# A minibinder for a sugar fermentation stimulation protein homolog

Our target was a sugar fermentation stimulation protein homolog from Bacillota, or possibly one domain of it.

Target sequence: MGYKIPGEKIEGRFIKRLNRFEAIVEIEEKEILCHVPNTGRLRELLLPNAKVFLVRSNNKNRKTEWTLMFVEKNKGLVCINSAMANRVLESAIKENVVKLEKGVLKREVSFYNSKFDFFIDGNEKTFIEVKCATFEENGIAKFPDAPTDRGRRHIEELIKAVELGYKAKIIFVAFMDCVNLFTPYKEMDEKFALTLKKAKEKGVEVIAYRCSIELDEINVIDKITVEL

Starting binder, 86 residues: NERIKRRVKRRIKRQFKRGFKKFGLSKADQRQARRMLAKVVNDEDPQAAVELFYFIRGAGLNTPQISELDRLMQQFEADMHRVNQQ

Predicted complex (target, then binder):
């Protein structure tokens, strides 16, 4: 039981990134243009000749037939489709792998200038923001992999939610299984890291999970330690 | 710094509008791309940028054209980040 990833998968070798949205991958000695669903730097993943896996696009109106979805790193897989983190976490909540406050789970709920990924409407009304972590170094998952002023502003509004009597969480979903620790990536965005630390001090819960990544399925495994 | 942010946002919108026309998008596609660009710029949202660029690839821009617009977007993001850090 886990989040199922439908569609045809095909193995290739990474050639080069043309811009943040497109890459060239070699499949059976042919170069194929594919979509990159992640604007992060991905410098430690998208190395020349890295083994990658593409998933065929469901959108018939798009010219790019394939999406670069997985990268092999250290004999494991990393999923780079950052938008899937919400769906993976939601699946884990519904299957009771991730246990949260009691109540009705709602998606994309507005609070002032933010639209938070989830809201739990129950006795302990809770706002939840989800972030996908794809960067790993020496067993440590880190976020963000590009400067993220919007992410920092969301954290500031989670603090505001706590001040107004709500519970608030930020949940990092690490799209790999080889990690036992999460830290903010201070070198990439120092102000994000400082704001996240302040948020924890103000009562925002900061939680991280690692995942098992398979071509057809992503499972949330367990919590990993957060160091701020 | 709100005045500086508005100026940077207006500049990137003008640069993209010129690019959409220069690269031959239909008027309908230009209108849709401009709506998507407004969301990218106003929300400073990387996921919205992904959707914009996927749309304009499908609307007929080639890789050199996509790369030119992405360089402009990356410069915009760098400029906004510097202002937001102050």
């Amino acid at each position: 039981m886990g989040y199922k990833i439908p569609g045809e998968k095909i193995e290739g070798r990474f050639i080069k990134r043309l811009n943040r949205f497109e890459a060239i991958v070699e499949i059976e000695e042919k170069e194929i243009l594919c979509h990159v669903p992640n604007t992060g730097r991905l410098r430690e993943l998208l190395l020349p000749n890295a083994k990658v896996f593409l998933v065929r696009s469901n959108n018939k109106n798009r010219k790019t037939e394939w999406t670069l979805m997985f990268v092999e790193k250290n004999k494991g897989l990393v999923c780079i489709n950052s938008a899937m983190a919400n769906r993976v976490l939601e699946s884990a909540i519904k299957e009771n792998v991730v246990k949260l406050e009691k109540g009705v789970l709602k998606r994309e709920v507005s609070f002032y200038n933010s639209k938070f990924d989830f809201f739990i409407d129950g006795n302990e009304k809770t706002f939840i923001e989800v972030k996908c972590a794809t960067f790993e170094e020496n067993g440590i998952a880190k976020f963000p992999d590009a400067p993220t002023d919007r992410g920092r502003r969301h954290i500031e509004e989670l603090i505001k939610a706590v001040e107004l009597g709500y519970k608030a969480k930020i949940i990092f979903v690490a799209f790999m299984d080889c990690v036992n620790l999460f830290t903010p990536y201070k070198e990439m965005d120092e102000k994000f890291a400082l704001t996240l630390k302040k948020a924890k001090e103000k009562g925002v819960e900061v939680i991280a999970y690692r995942c098992s990544i398979e071509l057809d399925e992503i499972n949330v495994i367990d919590k990993i330690t957060v160091e701020l | 710094n709100e005045r500086i942010k508005r100026r940077v946002k207006r500049r990137i919108k003008r640069q993209f509008k010129r690019g959409f026309k220069k690269f031959g998008l239909s008027k309908a596609d230009q209108r849709q791309a401009r709506r998507m660009l407004a969301k990218v710029v106003n929300d400073e949202d990387p996921q919205a940028a992904v959707e914009l660029f996927y749309f304009i690839r499908g609307a007929g821009l080639n890789t050199p054209q996509i790369s030119e617009l992405d360089r402009l977007m990356q410069q915009f993001e760098a400029d906004m980040h510097r202002v937001n850090q102050q």

The target's site ran from a strand-and-loop stretch, L18 to E22, across H35 and a loop carrying R62 and K63, to a charged helical patch of D149, R150, R152, R153 and K191. The binder met it mainly through helices 3 and 4 and the loop after helix 2. All structures and binding effects described here were inferred by computation, not observed.

## 1. F53→G

We began in binder helix 3, where F53 rested against target F21. The glycine candidate ranked better and became the incumbent. G53 only grazed F21, and binder V50 shifted from F21 to target P37, so the helix may have settled differently.

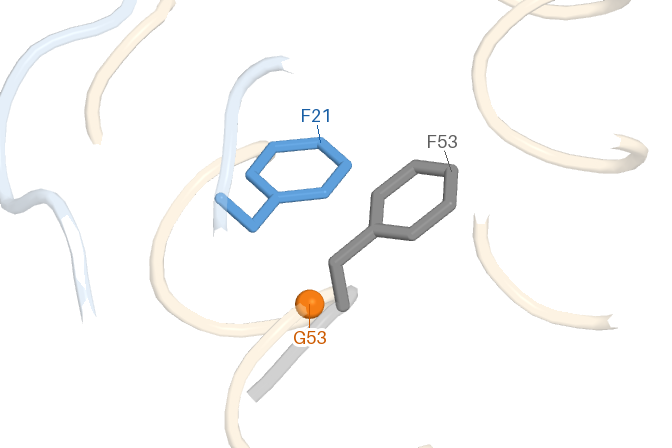
F53→G beside target F21, with the old side chain gray, the new one orange and target residues blue. Here and below, any dashes link polar atoms that lie close in one sampled model; the text follows the consensus of the predictions, so the two can differ.

## 2. E51→Y

Binder E51, also in helix 3, had no lasting contact with the target. Tyrosine underperformed in silico. It found no partner either, and although contacts shifted elsewhere, they offered no clear explanation.

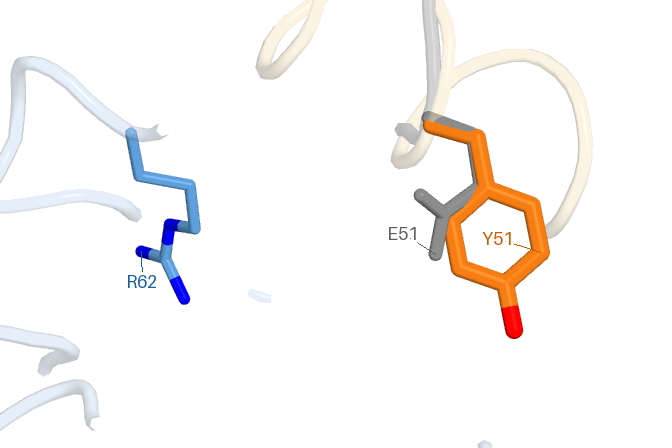
E51→Y, shown with target R62.

## 3. E44→Y and R57→N

Binder loop residue E44 formed a salt bridge with target R153, near the like-charged D149, while helix 3's R57 paired with target E22. The predicted effect of replacing both was negative. Y44 turned to target R150, and N57 hydrogen-bonded to the target backbone at K63 and T64. Losing the salt bridges may have hurt, but neither replacement was tested alone.

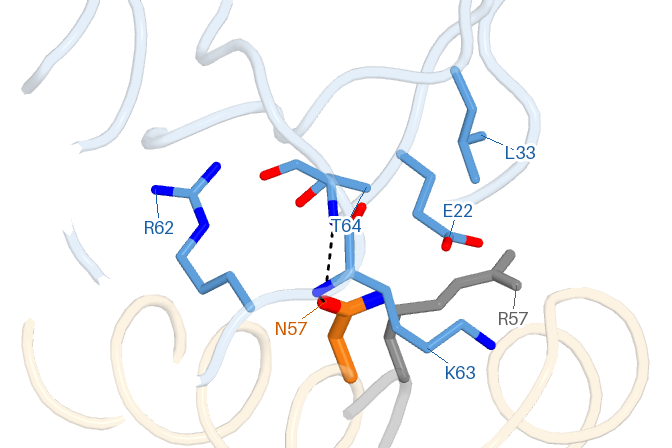
R57→N among target E22, L33, R62, K63 and T64.

## 4. R57→S and Q85→N

Binder R57 bridged to target E22, and Q85, in helix 4, touched target K191. This candidate outperformed the incumbent in silico, and both replacements were carried forward. S57 made little contact, but N85 hydrogen-bonded to target D149, R152 and K191, and binder L61 and T63 bonded to target K63. Either replacement, or both, could have supplied the benefit.

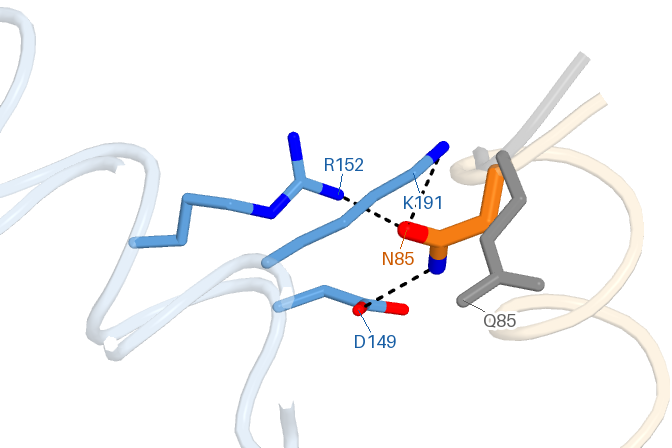
Q85→N with target D149, R152 and K191.

## 5. Y54→F

In helix 3, Y54 lay against target H35 and R62, hydrogen-bonding to the latter. Phenylalanine ranked about level, so the incumbent stayed. The ring now met target H35, V36 and P37, perhaps making up for the missing hydroxyl.

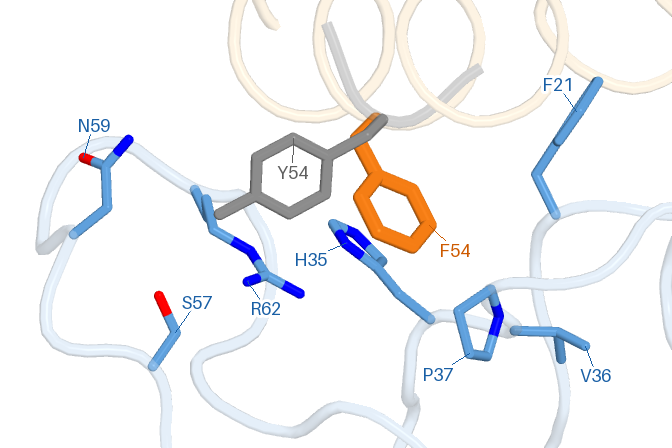
Y54→F amid target residues including H35, V36, P37 and R62.

## 6. D45→P

Binder loop residue D45 leaned on target R150 and formed a salt bridge with it. Proline was far inferior by the score. It scarcely reached R150, and binder E44 lost its bridge to target R153, suggesting that the loop depended on the aspartate's charge pairing.

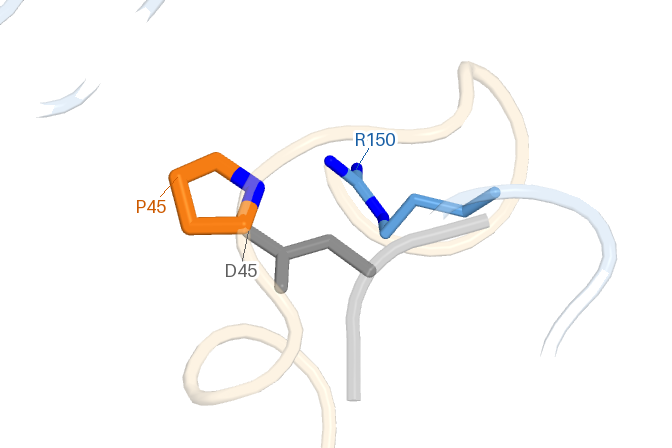
D45→P near target R150, with the old binder overlaid on the new pose.

## 7. Q47→E

Early in helix 3, Q47 sat against target A83. The glutamate candidate ranked worse. E47 only brushed target S82; a charged group probably suited this spot less than a neutral amide of similar size.

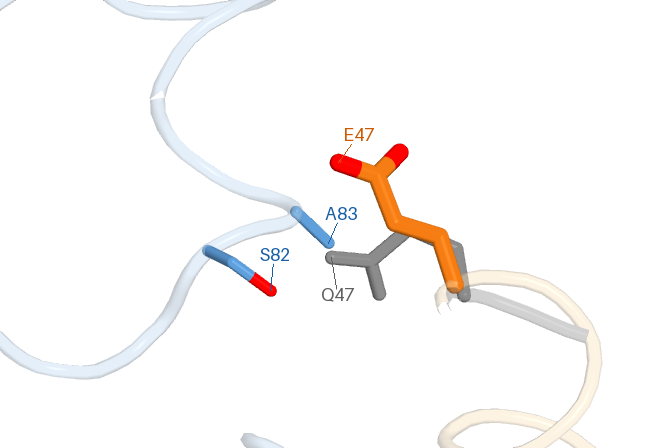
Q47→E beside target S82 and A83.

## 8. I12→V

Over in binder helix 1, I12 made no persistent target contact. The predicted effect of valine was neutral, and the incumbent stood. V12 also stayed clear of the target, which likely explained the tolerance.

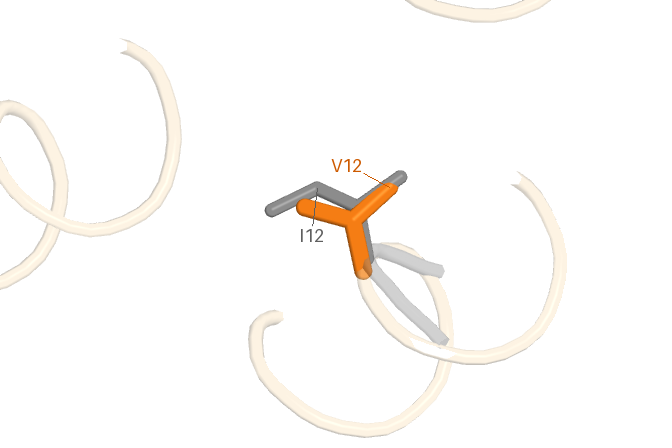
I12→V, with no target residue near enough to draw.

## 9. E44→Y and N85→L

Binder E44 paired with target R153, while binder N85 hydrogen-bonded to target D149, R152 and K191. Together the replacements ranked far worse. Y44 merely skimmed target R150, and L85 held no stable contact. Losing polar links to the charged patch was the likely cause, though each replacement's share remained unknown.

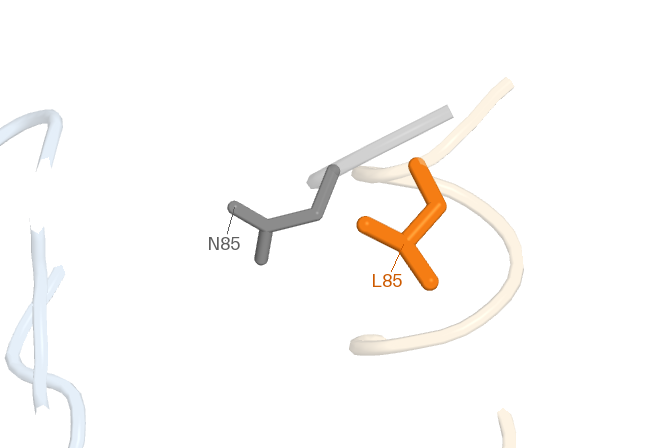
N85→L, with the old binder overlaid on the new pose and no target residue in drawing range.

## 10. Y54→D

Back in helix 3, Y54 contacted target H35 and R62. Aspartate was inferior by the score. It kept H35 and formed a salt bridge with R62, but binder T63 lost target K63 and binder Q74 lost target R20. The cost may have come from such wider shifts.

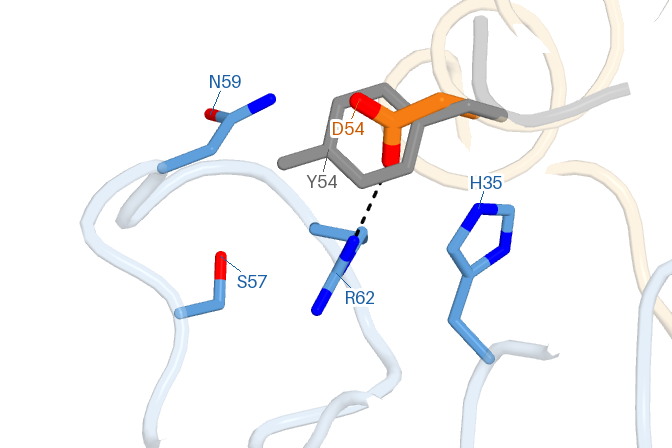
Y54→D with target H35, S57, N59 and R62.

## 11. D45→L

Binder D45 was the salt-bridge partner of target R150. Leucine underperformed by a wide margin in silico. L45 lay against target K115 instead, which also paired with binder D43. These contacts apparently could not substitute for a carboxylate beside R150.

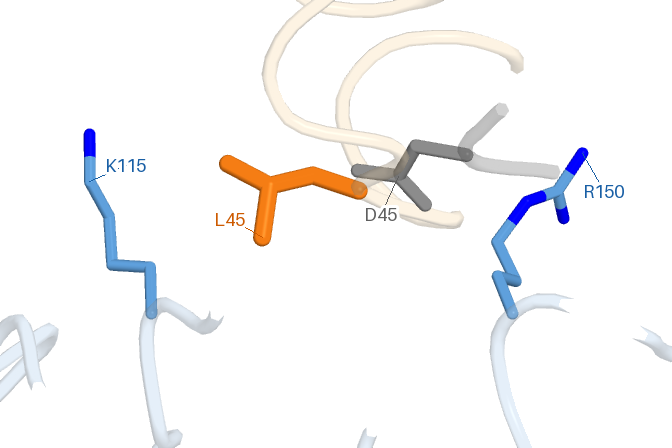
D45→L with target K115 and R150.

## 12. G53→F

In the incumbent, G53 hardly reached target F21. The predicted effect of restoring phenylalanine was positive, and this candidate took over. Binder F53 and V50 both met F21, and binder P46 gained target T39. Why had the opposite replacement helped earlier? The binder had since acquired S57 and N85, so the preference probably depended on context; perhaps the smaller residue at 57, one turn away, accommodated the ring.

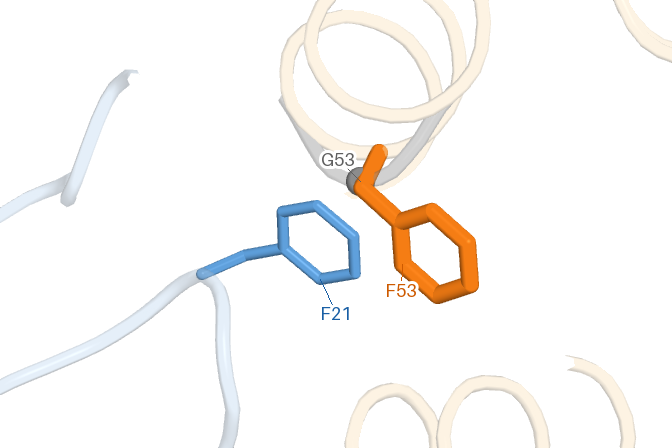
G53→F beside target F21.

## 13. D70→Y

In helix 4, D70 nestled against target N19, R20 and F21, engaging R20 through both its backbone and its charge. Tyrosine ranked far worse. The binder could not be placed reliably, leaving no new contacts to interpret. A bulky neutral ring presumably could not reproduce the aspartate's fit.

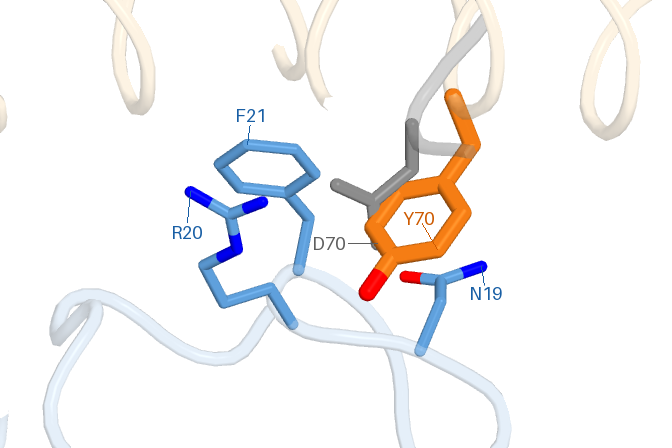
D70→Y with target N19, R20 and F21.

## 14. F53→Y and N85→D

Binder F53 touched target F21, and binder N85 bonded to target D149, R152 and K191. By the score, this candidate was greatly inferior. Y53 added a hydrogen bond to target E22, but binder P46, Q47 and V50 lost contacts, and D85 put negative charge beside D149. Repulsion, a disturbed helix 3, or both could have been responsible.

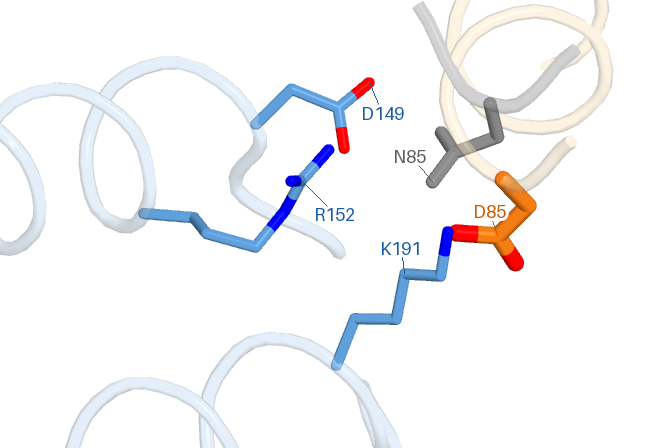
N85→D with target D149, R152 and K191.

## 15. Y54→D

With F53 restored, binder Y54 rested on target H35 and R62 and hydrogen-bonded to target S57 and R62. This time aspartate performed comparably in silico, and the incumbent remained. D54 again touched H35 and bridged to R62. Binder Q74 now kept target R20, which may have contributed to the milder result.

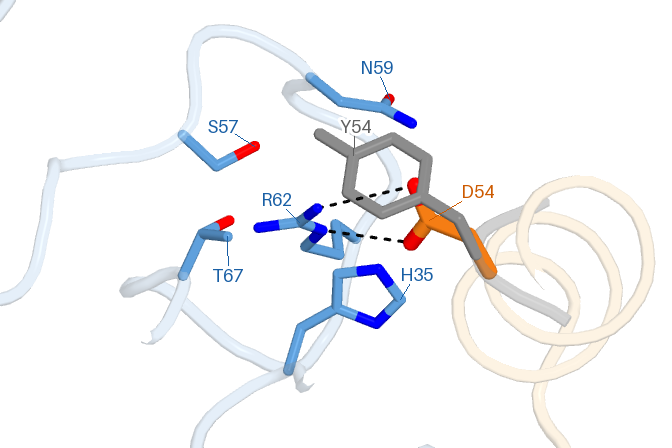
Y54→D among target H35, S57, N59, R62 and T67.

## 16. G60→M and E77→D

Binder loop residue G60 made a backbone hydrogen bond to target K63, and helix 4's E77 paired with target R20. The predicted effect was strongly negative. No trustworthy placement emerged. Methionine might have strained the loop, or the shorter aspartate might have missed R20; this candidate could not separate them.

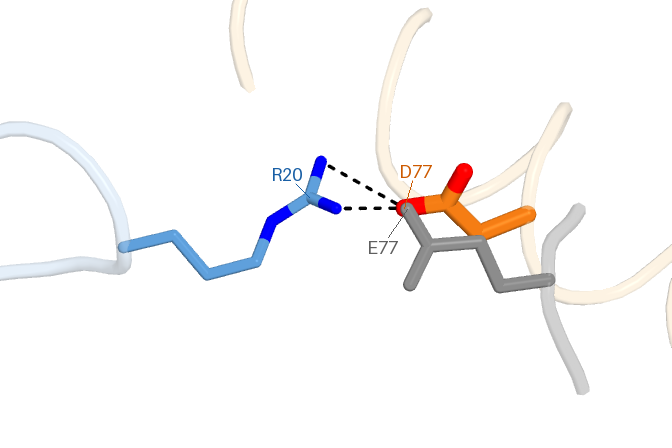
E77→D beside target R20.

## What this target wanted

The best design overall was candidate 12. It differed from the start only by R57→S and Q85→N, yet ranked far better, with a confidently predicted interface.

Final sequence: NERIKRRVKRRIKRQFKRGFKKFGLSKADQRQARRMLAKVVNDEDPQAAVELFYFISGAGLNTPQISELDRLMQQFEADMHRVNNQ

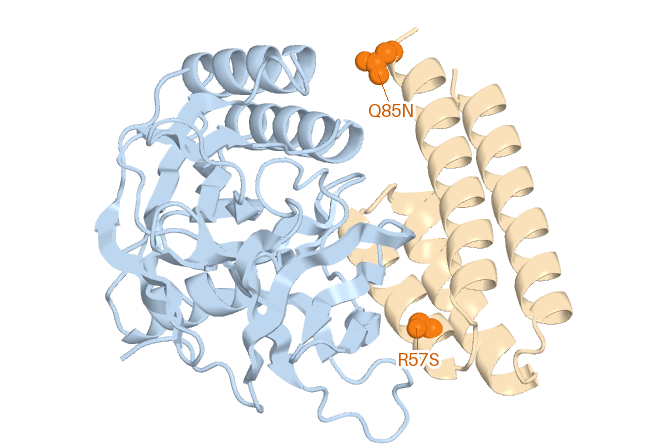
The final complex, with the target pale blue, the binder pale orange and side chains differing from the start as orange spheres.

The predictions favored acidic binder residues facing target arginines, most clearly D45 at R150 and D70 at R20. Binder E44 and E77 added salt bridges, though neither was tested alone. Small, polar S57 and the amide of N85 were favored as a pair.

Along binder helix 3, the predictions preferred neutral Q47 to glutamate and, once that pair was present, F53 against target F21. Binder position 54 accepted tyrosine or phenylalanine, but aspartate in only one background.

They argued against proline or leucine at binder position 45 and tyrosine at 51 or 70. With less certainty, because these came in pairs, they also disfavored tyrosine at 44, leucine or aspartate at 85, and M60 together with D77.